Interviewer: Our target is a DUF2325 domain-containing protein from a Polyangiaceae bacterium, possibly just one domain of it. The binder is a nanobody, numbered sequentially along its chain.

Target: MSKIVQRNNGSFLEAGMRIAVIGGHDRSEVALGAVARESGHELEFHPGHVGGRGANEIRRIVARADLVVVVTDVNSHGAVNVARGEARKHHHRVVYTKRFGTHQLERLLMAG

Starting nanobody: QVQLVESGGGVVQPGRSLRLSCAASGSTSSINVMGWYRQAPGKQRELVASINSDGSRTNYADSVKGRFTISRDNSKNTMYLQMNSLKPEDTAVYYCYAFILYPPTGYIFDADDYWGQGTQVTVSS

Structure prediction before any mutation:
Amino acid sequence: MSKIVQRNNGSFLEAGMRIAVIGGHDRSEVALGAVARESGHELEFHPGHVGGRGANEIRRIVARADLVVVVTDVNSHGAVNVARGEARKHHHRVVYTKRFGTHQLERLLMAG
Amino acid sequence: QVQLVESGGGVVQPGRSLRLSCAASGSTSSINVMGWYRQAPGKQRELVASINSDGSRTNYADSVKGRFTISRDNSKNTMYLQMNSLKPEDTAVYYCYAFILYPPTGYIFDADDYWGQGTQVTVSS
Repeated sequence: MSKIVQRNNGSFLEAGMRIAVIGGHDRSEVALGAVARESGHELEFHPGHVGGRGANEIRRIVARADLVVVVTDVNSHGAVNVARGEARKHHHRVVYTKRFGTHQLERLLMAG
Repeated sequence: QVQLVESGGGVVQPGRSLRLSCAASGSTSSINVMGWYRQAPGKQRELVASINSDGSRTNYADSVKGRFTISRDNSKNTMYLQMNSLKPEDTAVYYCYAFILYPPTGYIFDADDYWGQGTQVTVSS
């Protein structure tokens, strides 16, 4: 099914988005994924560890995303920089937020 | 930069109605979503209803659908919750919240949320 993509007029309204969440607590991944799927989206989570393969994992997740969320309260400076750099390369929208649980995801998707 | 003040709570009998108000002040033109949460003693705070900036999209908890109506009057920077057919299980502190997605710099957005201090609603014989 083709995505309906609306130009950003201050809105995030798109069908079938891939949402990347970089940072936050690992145990939020399952709940965030469920909320995204209920809203017709897909979500990929990375806890923000850049050691080992972490930086390249972040780059791959961000590269295939339509929207990138960077959680600043639980993250590393390196992960934030990698995510921002990769998103800029692809002209992806990036949302910075202190916390990102299911309530914030629901509100973000509703703001579009 | 946003302050939220709730009013309209009180004690009512089952089956009666109340209307809650939430007055927003500060950088209110940036508010994208407003809503109501409630918290009963010993329970987690739960979503009751939410509404986007122009009112075109609303969301309700299943337990309140058909009984509660959320609305907003942007000229007064005020959101309302009309609560009809109240039940004892609606007893809770009701909190106003606002979600703000600031205007972007390029492709970069900042988001914040704000909470009011709450207003008590008690439904009891």

Where does it sit?

Designer: Its CDR3 lies along the target's R93 to T97 strand, beside F12, while other binder residues cover the helix from H103 to M110. Nothing here is measured: structures and binding effects are all model predictions.

Interviewer: Does F109→Y + D110→N hurt binding?

Designer: No, it is predicted to help, and becomes the best design so far. Like phenylalanine, Y109 rests against target F12, R93 and V95 and makes backbone hydrogen bonds with V94 and Y96; it also packs against V94. Position 110 only grazes target Y96 either way. Neither change can be credited alone.

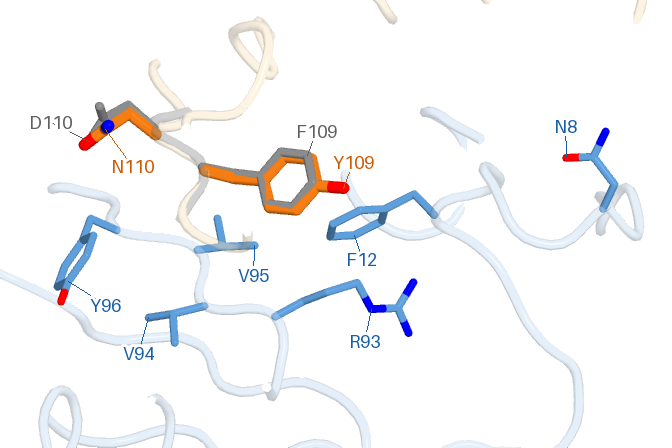
F109→Y + D110→N near target F12 and R93 to Y96, with old side chains gray, new ones orange and target residues blue. Dashes in these pictures mark polar contacts in a single prediction; some don't hold up in repeat predictions, and the text doesn't count them.

Interviewer: Can I order Y97→L + D113→G without losing binding?

Designer: No, predicted binding drops. In CDR3, L97 still touches target R107, but G113 gives up the salt bridge to target R99 and the hydrogen bond to Q104, a plausible cost.

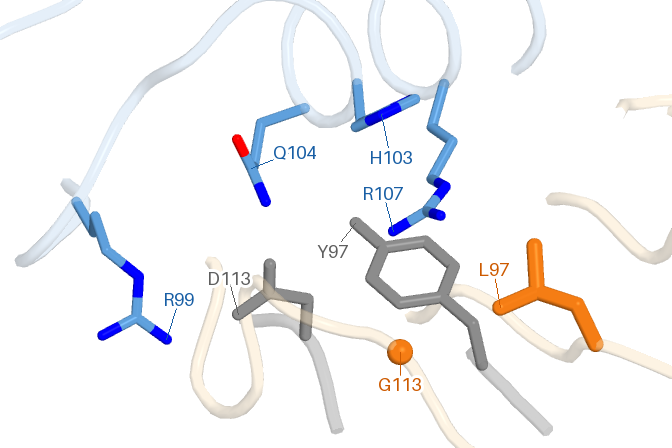
Y97→L + D113→G with target R99, Q104 and R107.

Interviewer: Should R57→Y + Y107→D bind worse than the best design so far?

Designer: No, it is predicted to be about the same. In CDR2, Y57 retains contact with target M110 but loses arginine's reach to L13 and hydrogen bonds to the L109 and M110 backbone. D107 preserves the backbone bond to target V94. We keep neither.

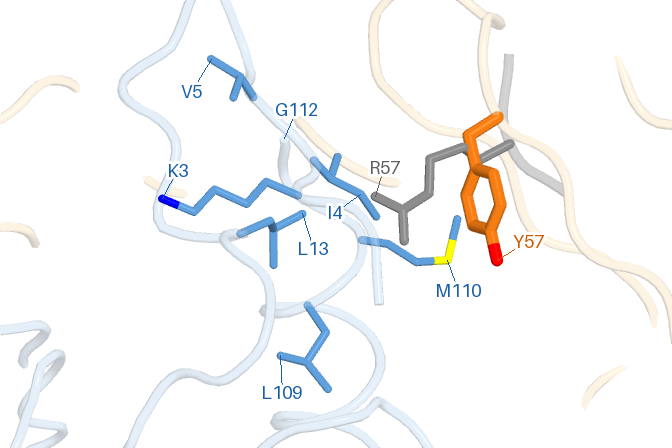
R57→Y with target L13, L109 and M110.

Interviewer: Would V33→G + Y109→G tighten or loosen the grip?

Designer: Loosen it greatly, in the prediction, with no reliable placement left. Glycine strips away both CDR1's contact with target R107, M110 and A111 and the ring beside target F12. Either loss could matter.

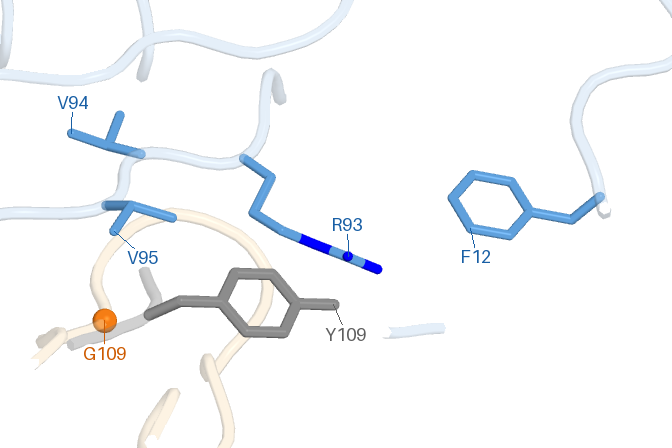
Y109→G with target F12, R93 and V95.

Interviewer: Does N32→S + L101→T hurt?

Designer: Yes, predicted binding falls sharply. In CDR1, S32 only brushes target A111. In CDR3, T101 abandons leucine's contacts with target F12, V95 and L108. A polar side chain may suit that greasy patch poorly, though the changes aren't separated.

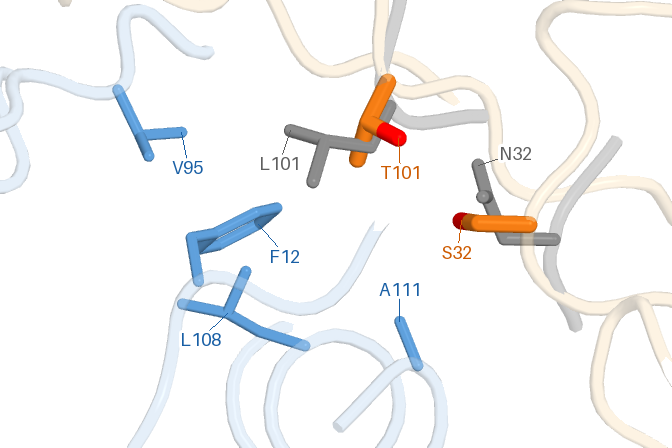
N32→S + L101→T with target F12, V95, L108 and A111.

Interviewer: Is Y107→D + Y109→L safe to order?

Designer: No, expect much weaker binding. L109 loses tyrosine's packing with target F12 and V94, and binder A111 loses its backbone bond to target Y96. Since D107 was tolerated in an earlier pair, I suspect the leucine.

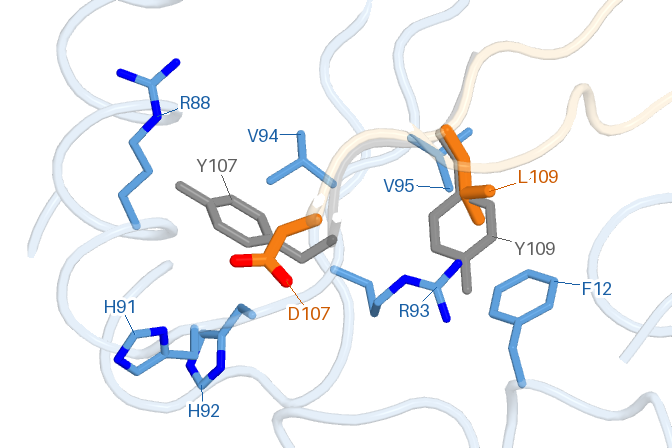
Y107→D + Y109→L with target F12 and H91 to V95.

Interviewer: Should L101→V + Y107→D bind worse?

Designer: No, about equally in the prediction, so we keep neither. V101 merely skims target L108 and A111, while D107 holds its backbone bond to target V94 and touches H92. Leucine's full reach therefore looks dispensable here.

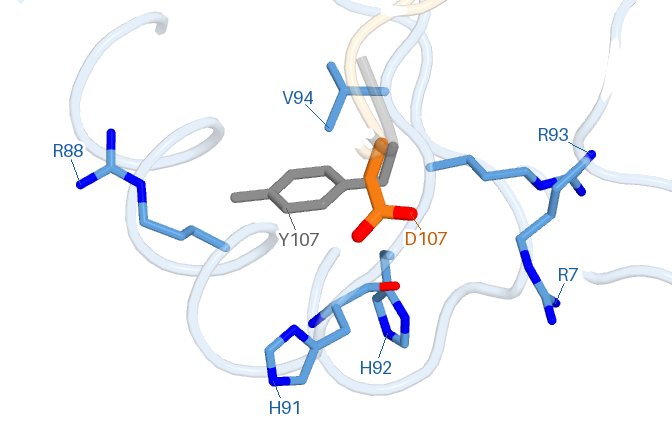
Y107→D with target H91 to V94.

Interviewer: Would D113→E tighten or loosen the grip?

Designer: Tighten it, by prediction, so E113 joins the best design so far. Both acids form a salt bridge with target R99 and a hydrogen bond with Q104. The longer side chain may reach them more comfortably, but the contacts alone don't explain the gain.

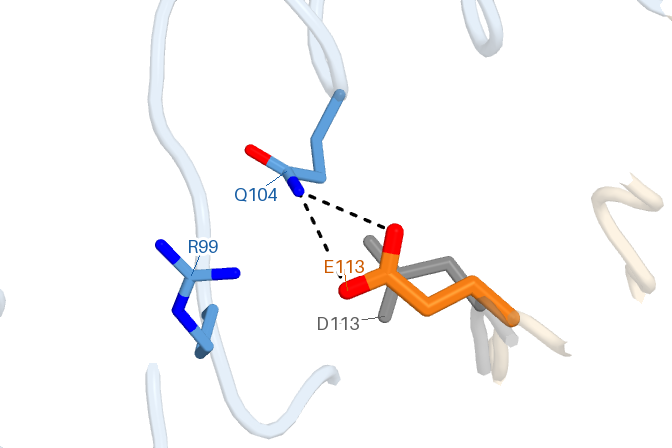
D113→E with target R99 and Q104.

Interviewer: Does I108→K + Y109→M hurt?

Designer: Yes, severely in the model, which finds no convincing arrangement. Binder I108 lay against target Y96, and Y109 against F12, R93 and V95. Flexible chains, one of them charged, may fit those surfaces poorly.

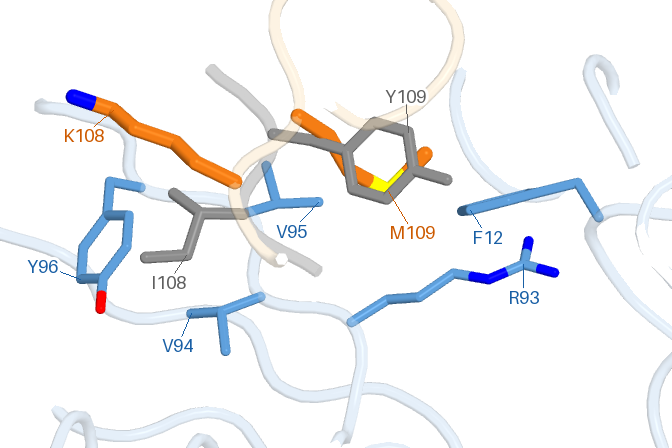
I108→K + Y109→M with target F12 and R93 to Y96.

Interviewer: Can I order Y107→F without worry?

Designer: Yes, predicted binding holds steady, though we retain tyrosine. The ring moves from target H91 and R93 toward R84, A87 and R88. The backbone bond to target V94 persists, and probably matters more than the side chain.

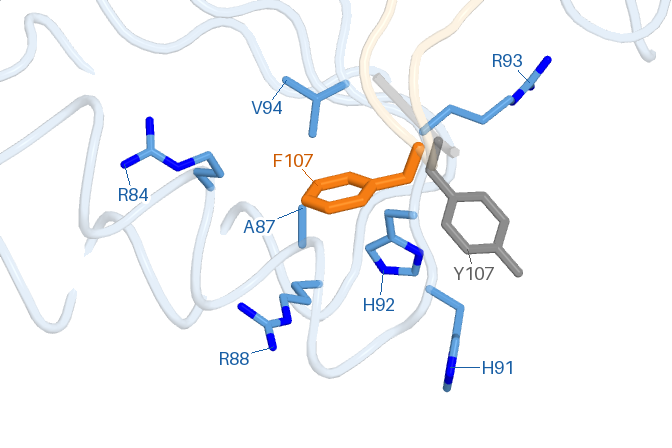
Y107→F with target R84, R88, H91, R93 and V94.

Interviewer: Should Y109→L by itself bind worse?

Designer: Yes, far worse, the model predicts. Leucine still touches target F12, R93 and V95, but loses the backbone bond to Y96, and the binder shifts. This isolates position 109: hydrophobicity seems insufficient, and a broad ring may help keep the strands aligned.

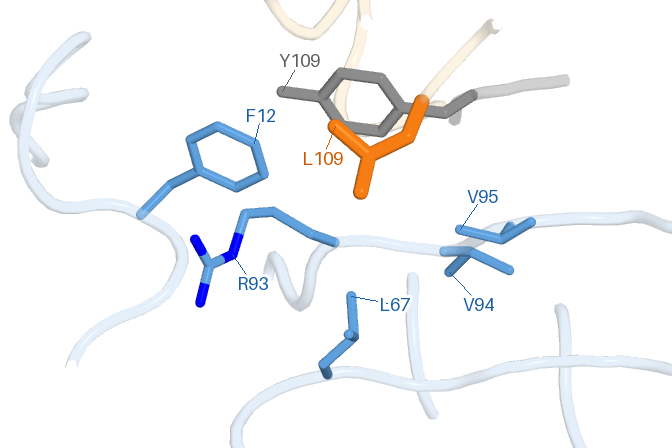
Y109→L with target F12, R93 and V95.

Interviewer: Would N52→Y tighten or loosen the grip?

Designer: Loosen it, computationally. In CDR2, asparagine hydrogen-bonds to the backbone of target G112, the chain's last residue. Tyrosine instead meets target N9 as the binder repositions, and framework Y37 loses its hydrogen bond to target R107. The ring may be too bulky here.

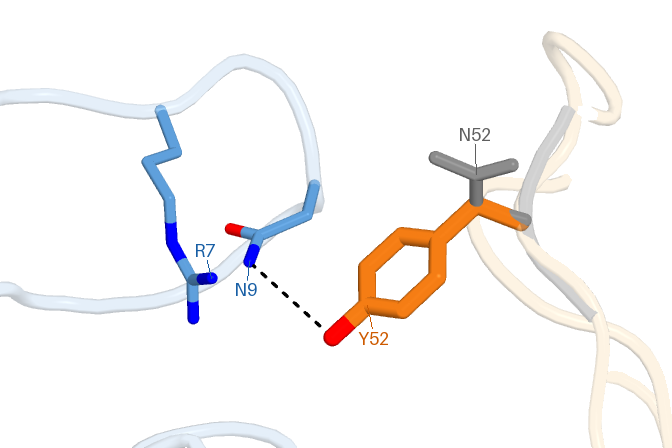
N52→Y with target R7 and N9.

Interviewer: Does L101→A + Y109→P hurt?

Designer: Yes, heavily by prediction, and no dependable pose emerges. Both changes shrink side chains that met target F12 and V95. Proline also lacks the backbone NH used in strand pairing, which may disrupt the bonding to target V94 and Y96.

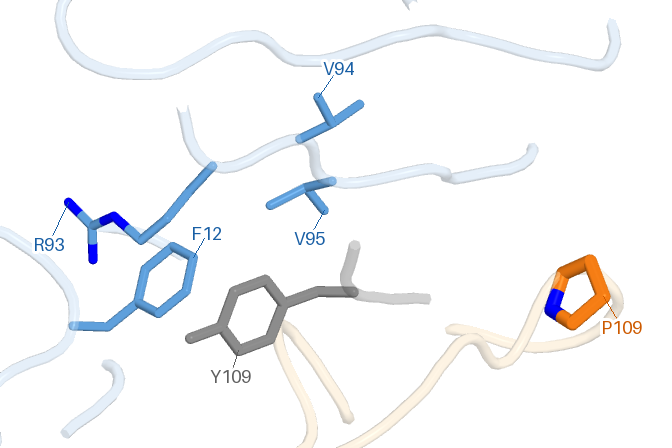
Y109→P with target F12 and R93 to V95, in a superposition.

Interviewer: Could I order S50→M without losing binding?

Designer: Yes, it should hold steady in the model. This CDR2 position adds target R107 to its contact with M110, while binder Y37 loses a hydrogen bond to target H103. Gains and losses may cancel, and serine stays.

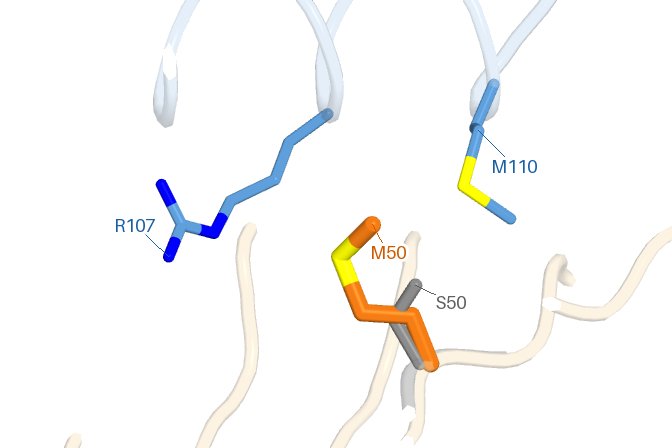
S50→M with target R107 and M110.

Interviewer: Should Y97→R + Y109→T bind worse?

Designer: Yes, much worse by prediction, with the binder's position left uncertain. Arginine puts a positive charge where tyrosine lay against target R107, and threonine is probably too small to replace the ring over target V95. Either could be responsible.

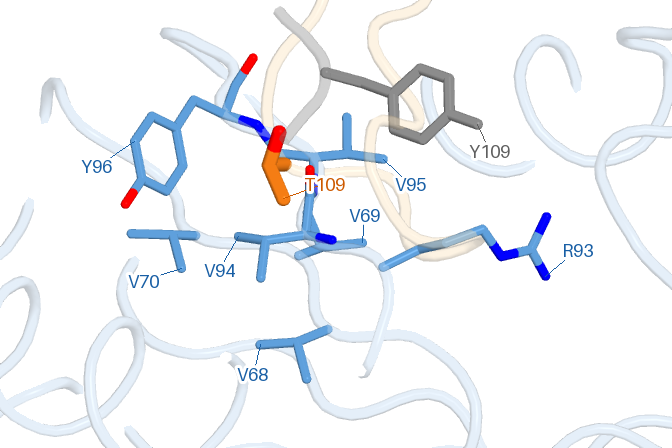
Y109→T with target R93 to Y96, in a superposition.

Interviewer: Would N52→Y + Y97→G tighten or loosen the grip?

Designer: Loosen it drastically in the model, which cannot settle on a complex. Binder N52 bonded to target G112, and Y97 covered target R107. Y52 alone was less damaging, so losing the ring at 97 probably adds harm.

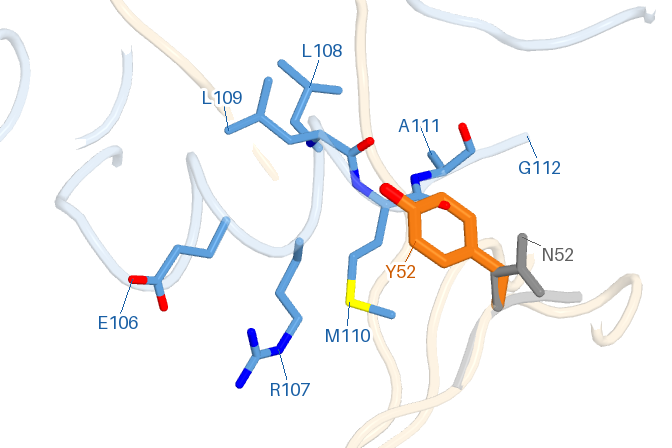
N52→Y with target E106 to G112, in a superposition.

Interviewer: Does N32→A + D54→S hurt?

Designer: No, predicted binding improves, making this the best design so far. A32 has only faint contact with target A111, which asparagine lay against. In CDR2, D54 had no lasting contact, whereas S54 hydrogen-bonds to target G112, and binder N52 gains a bond to target M110's backbone. Removing an acid near the chain's terminal carboxylate may help, though neither change is isolated.

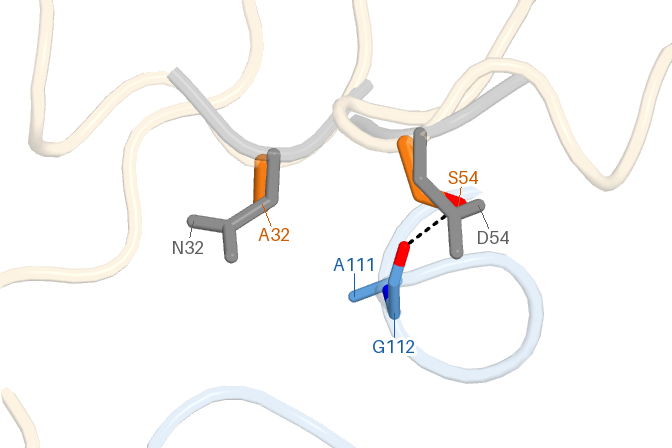
N32→A + D54→S with target A111 and G112.

Interviewer: Can I safely order L101→I + Y109→R?

Designer: No, predicted binding declines. I101 keeps target F12 but loses G10. R109 preserves the strand pairing and touches target F12, yet leaves R93 and V95, and its bond to the target loop moves from N8 to N9. CDR2's bonds to target G112 also disappear, so the cost may be spread out.

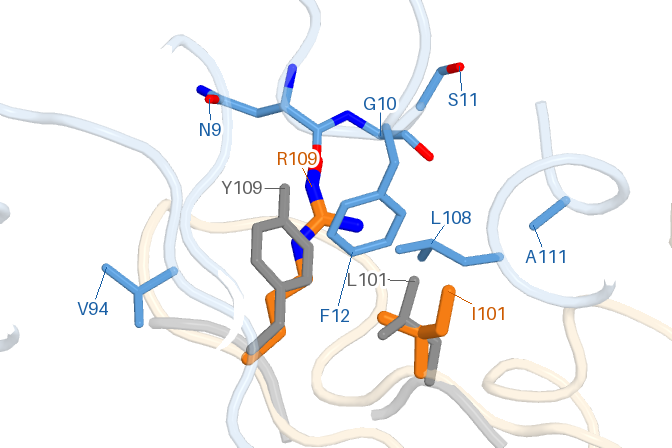
L101→I + Y109→R with target N9, G10, F12 and V94.

Interviewer: Should S56→L + A111→Y bind worse?

Designer: Yes, far worse in the prediction. CDR2 position 56 has no stable contact either way. In CDR3, Y111 reaches target V95, T97 and Q104 but forfeits alanine's backbone bond to Y96, while binder V33 loses target R107. The added bulk may pry the interface apart.

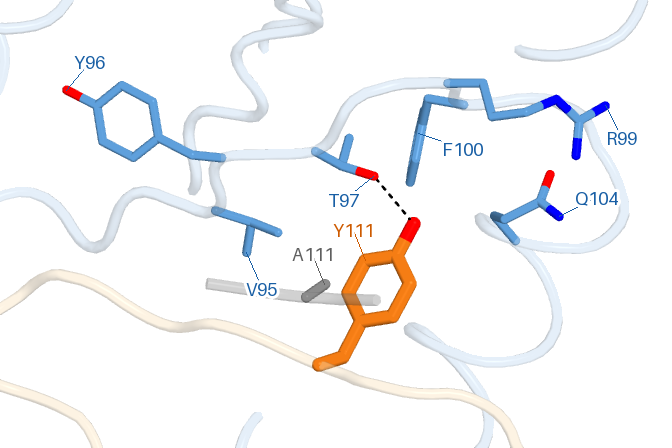
A111→Y with target V95, Y96, T97 and Q104.

Interviewer: Which design comes out best overall?

Designer: The one carrying N32→A + D54→S + F109→Y + D110→N + D113→E. It is predicted to bind far better than the start, with a confidently modelled interface.

Final nanobody: QVQLVESGGGVVQPGRSLRLSCAASGSTSSIAVMGWYRQAPGKQRELVASINSSGSRTNYADSVKGRFTISRDNSKNTMYLQMNSLKPEDTAVYYCYAFILYPPTGYIYNADEYWGQGTQVTVSS

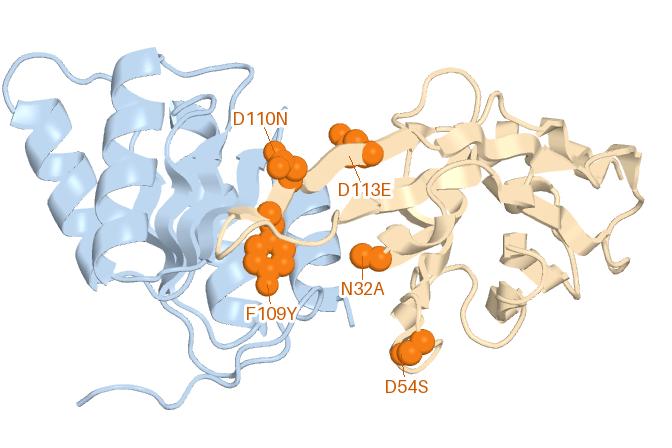
The whole final complex, target pale blue and binder pale orange, with side chains that differ from the start as orange spheres.

Interviewer: What does this target want from a binder?

Designer: The predictions favor a CDR3 that pairs with the target's strand, through the backbone of binder 107, 109 and 111 bonding to target V94 and Y96. They favor an aromatic ring at binder 109 against target F12, R93 and V95, and an acid at binder 113, preferably glutamate, facing target R99 and Q104.

Small polar residues at binder 52 to 54 suit the target's end at G112. Binder V33, Y37, Y97 and F99 cover the helix around target R107, while binder I108 meets target Y96 and a hydrophobic residue at binder 101 sits near target F12. Binder 50, 57 and 107 appear more forgiving.

The predictions argue against leucine at binder 109 and tyrosine at 52. Evidence from paired changes also cautions against other nonaromatic residues at 109, threonine at 101, bulk at 111, and glycine at 33, 97 or 113.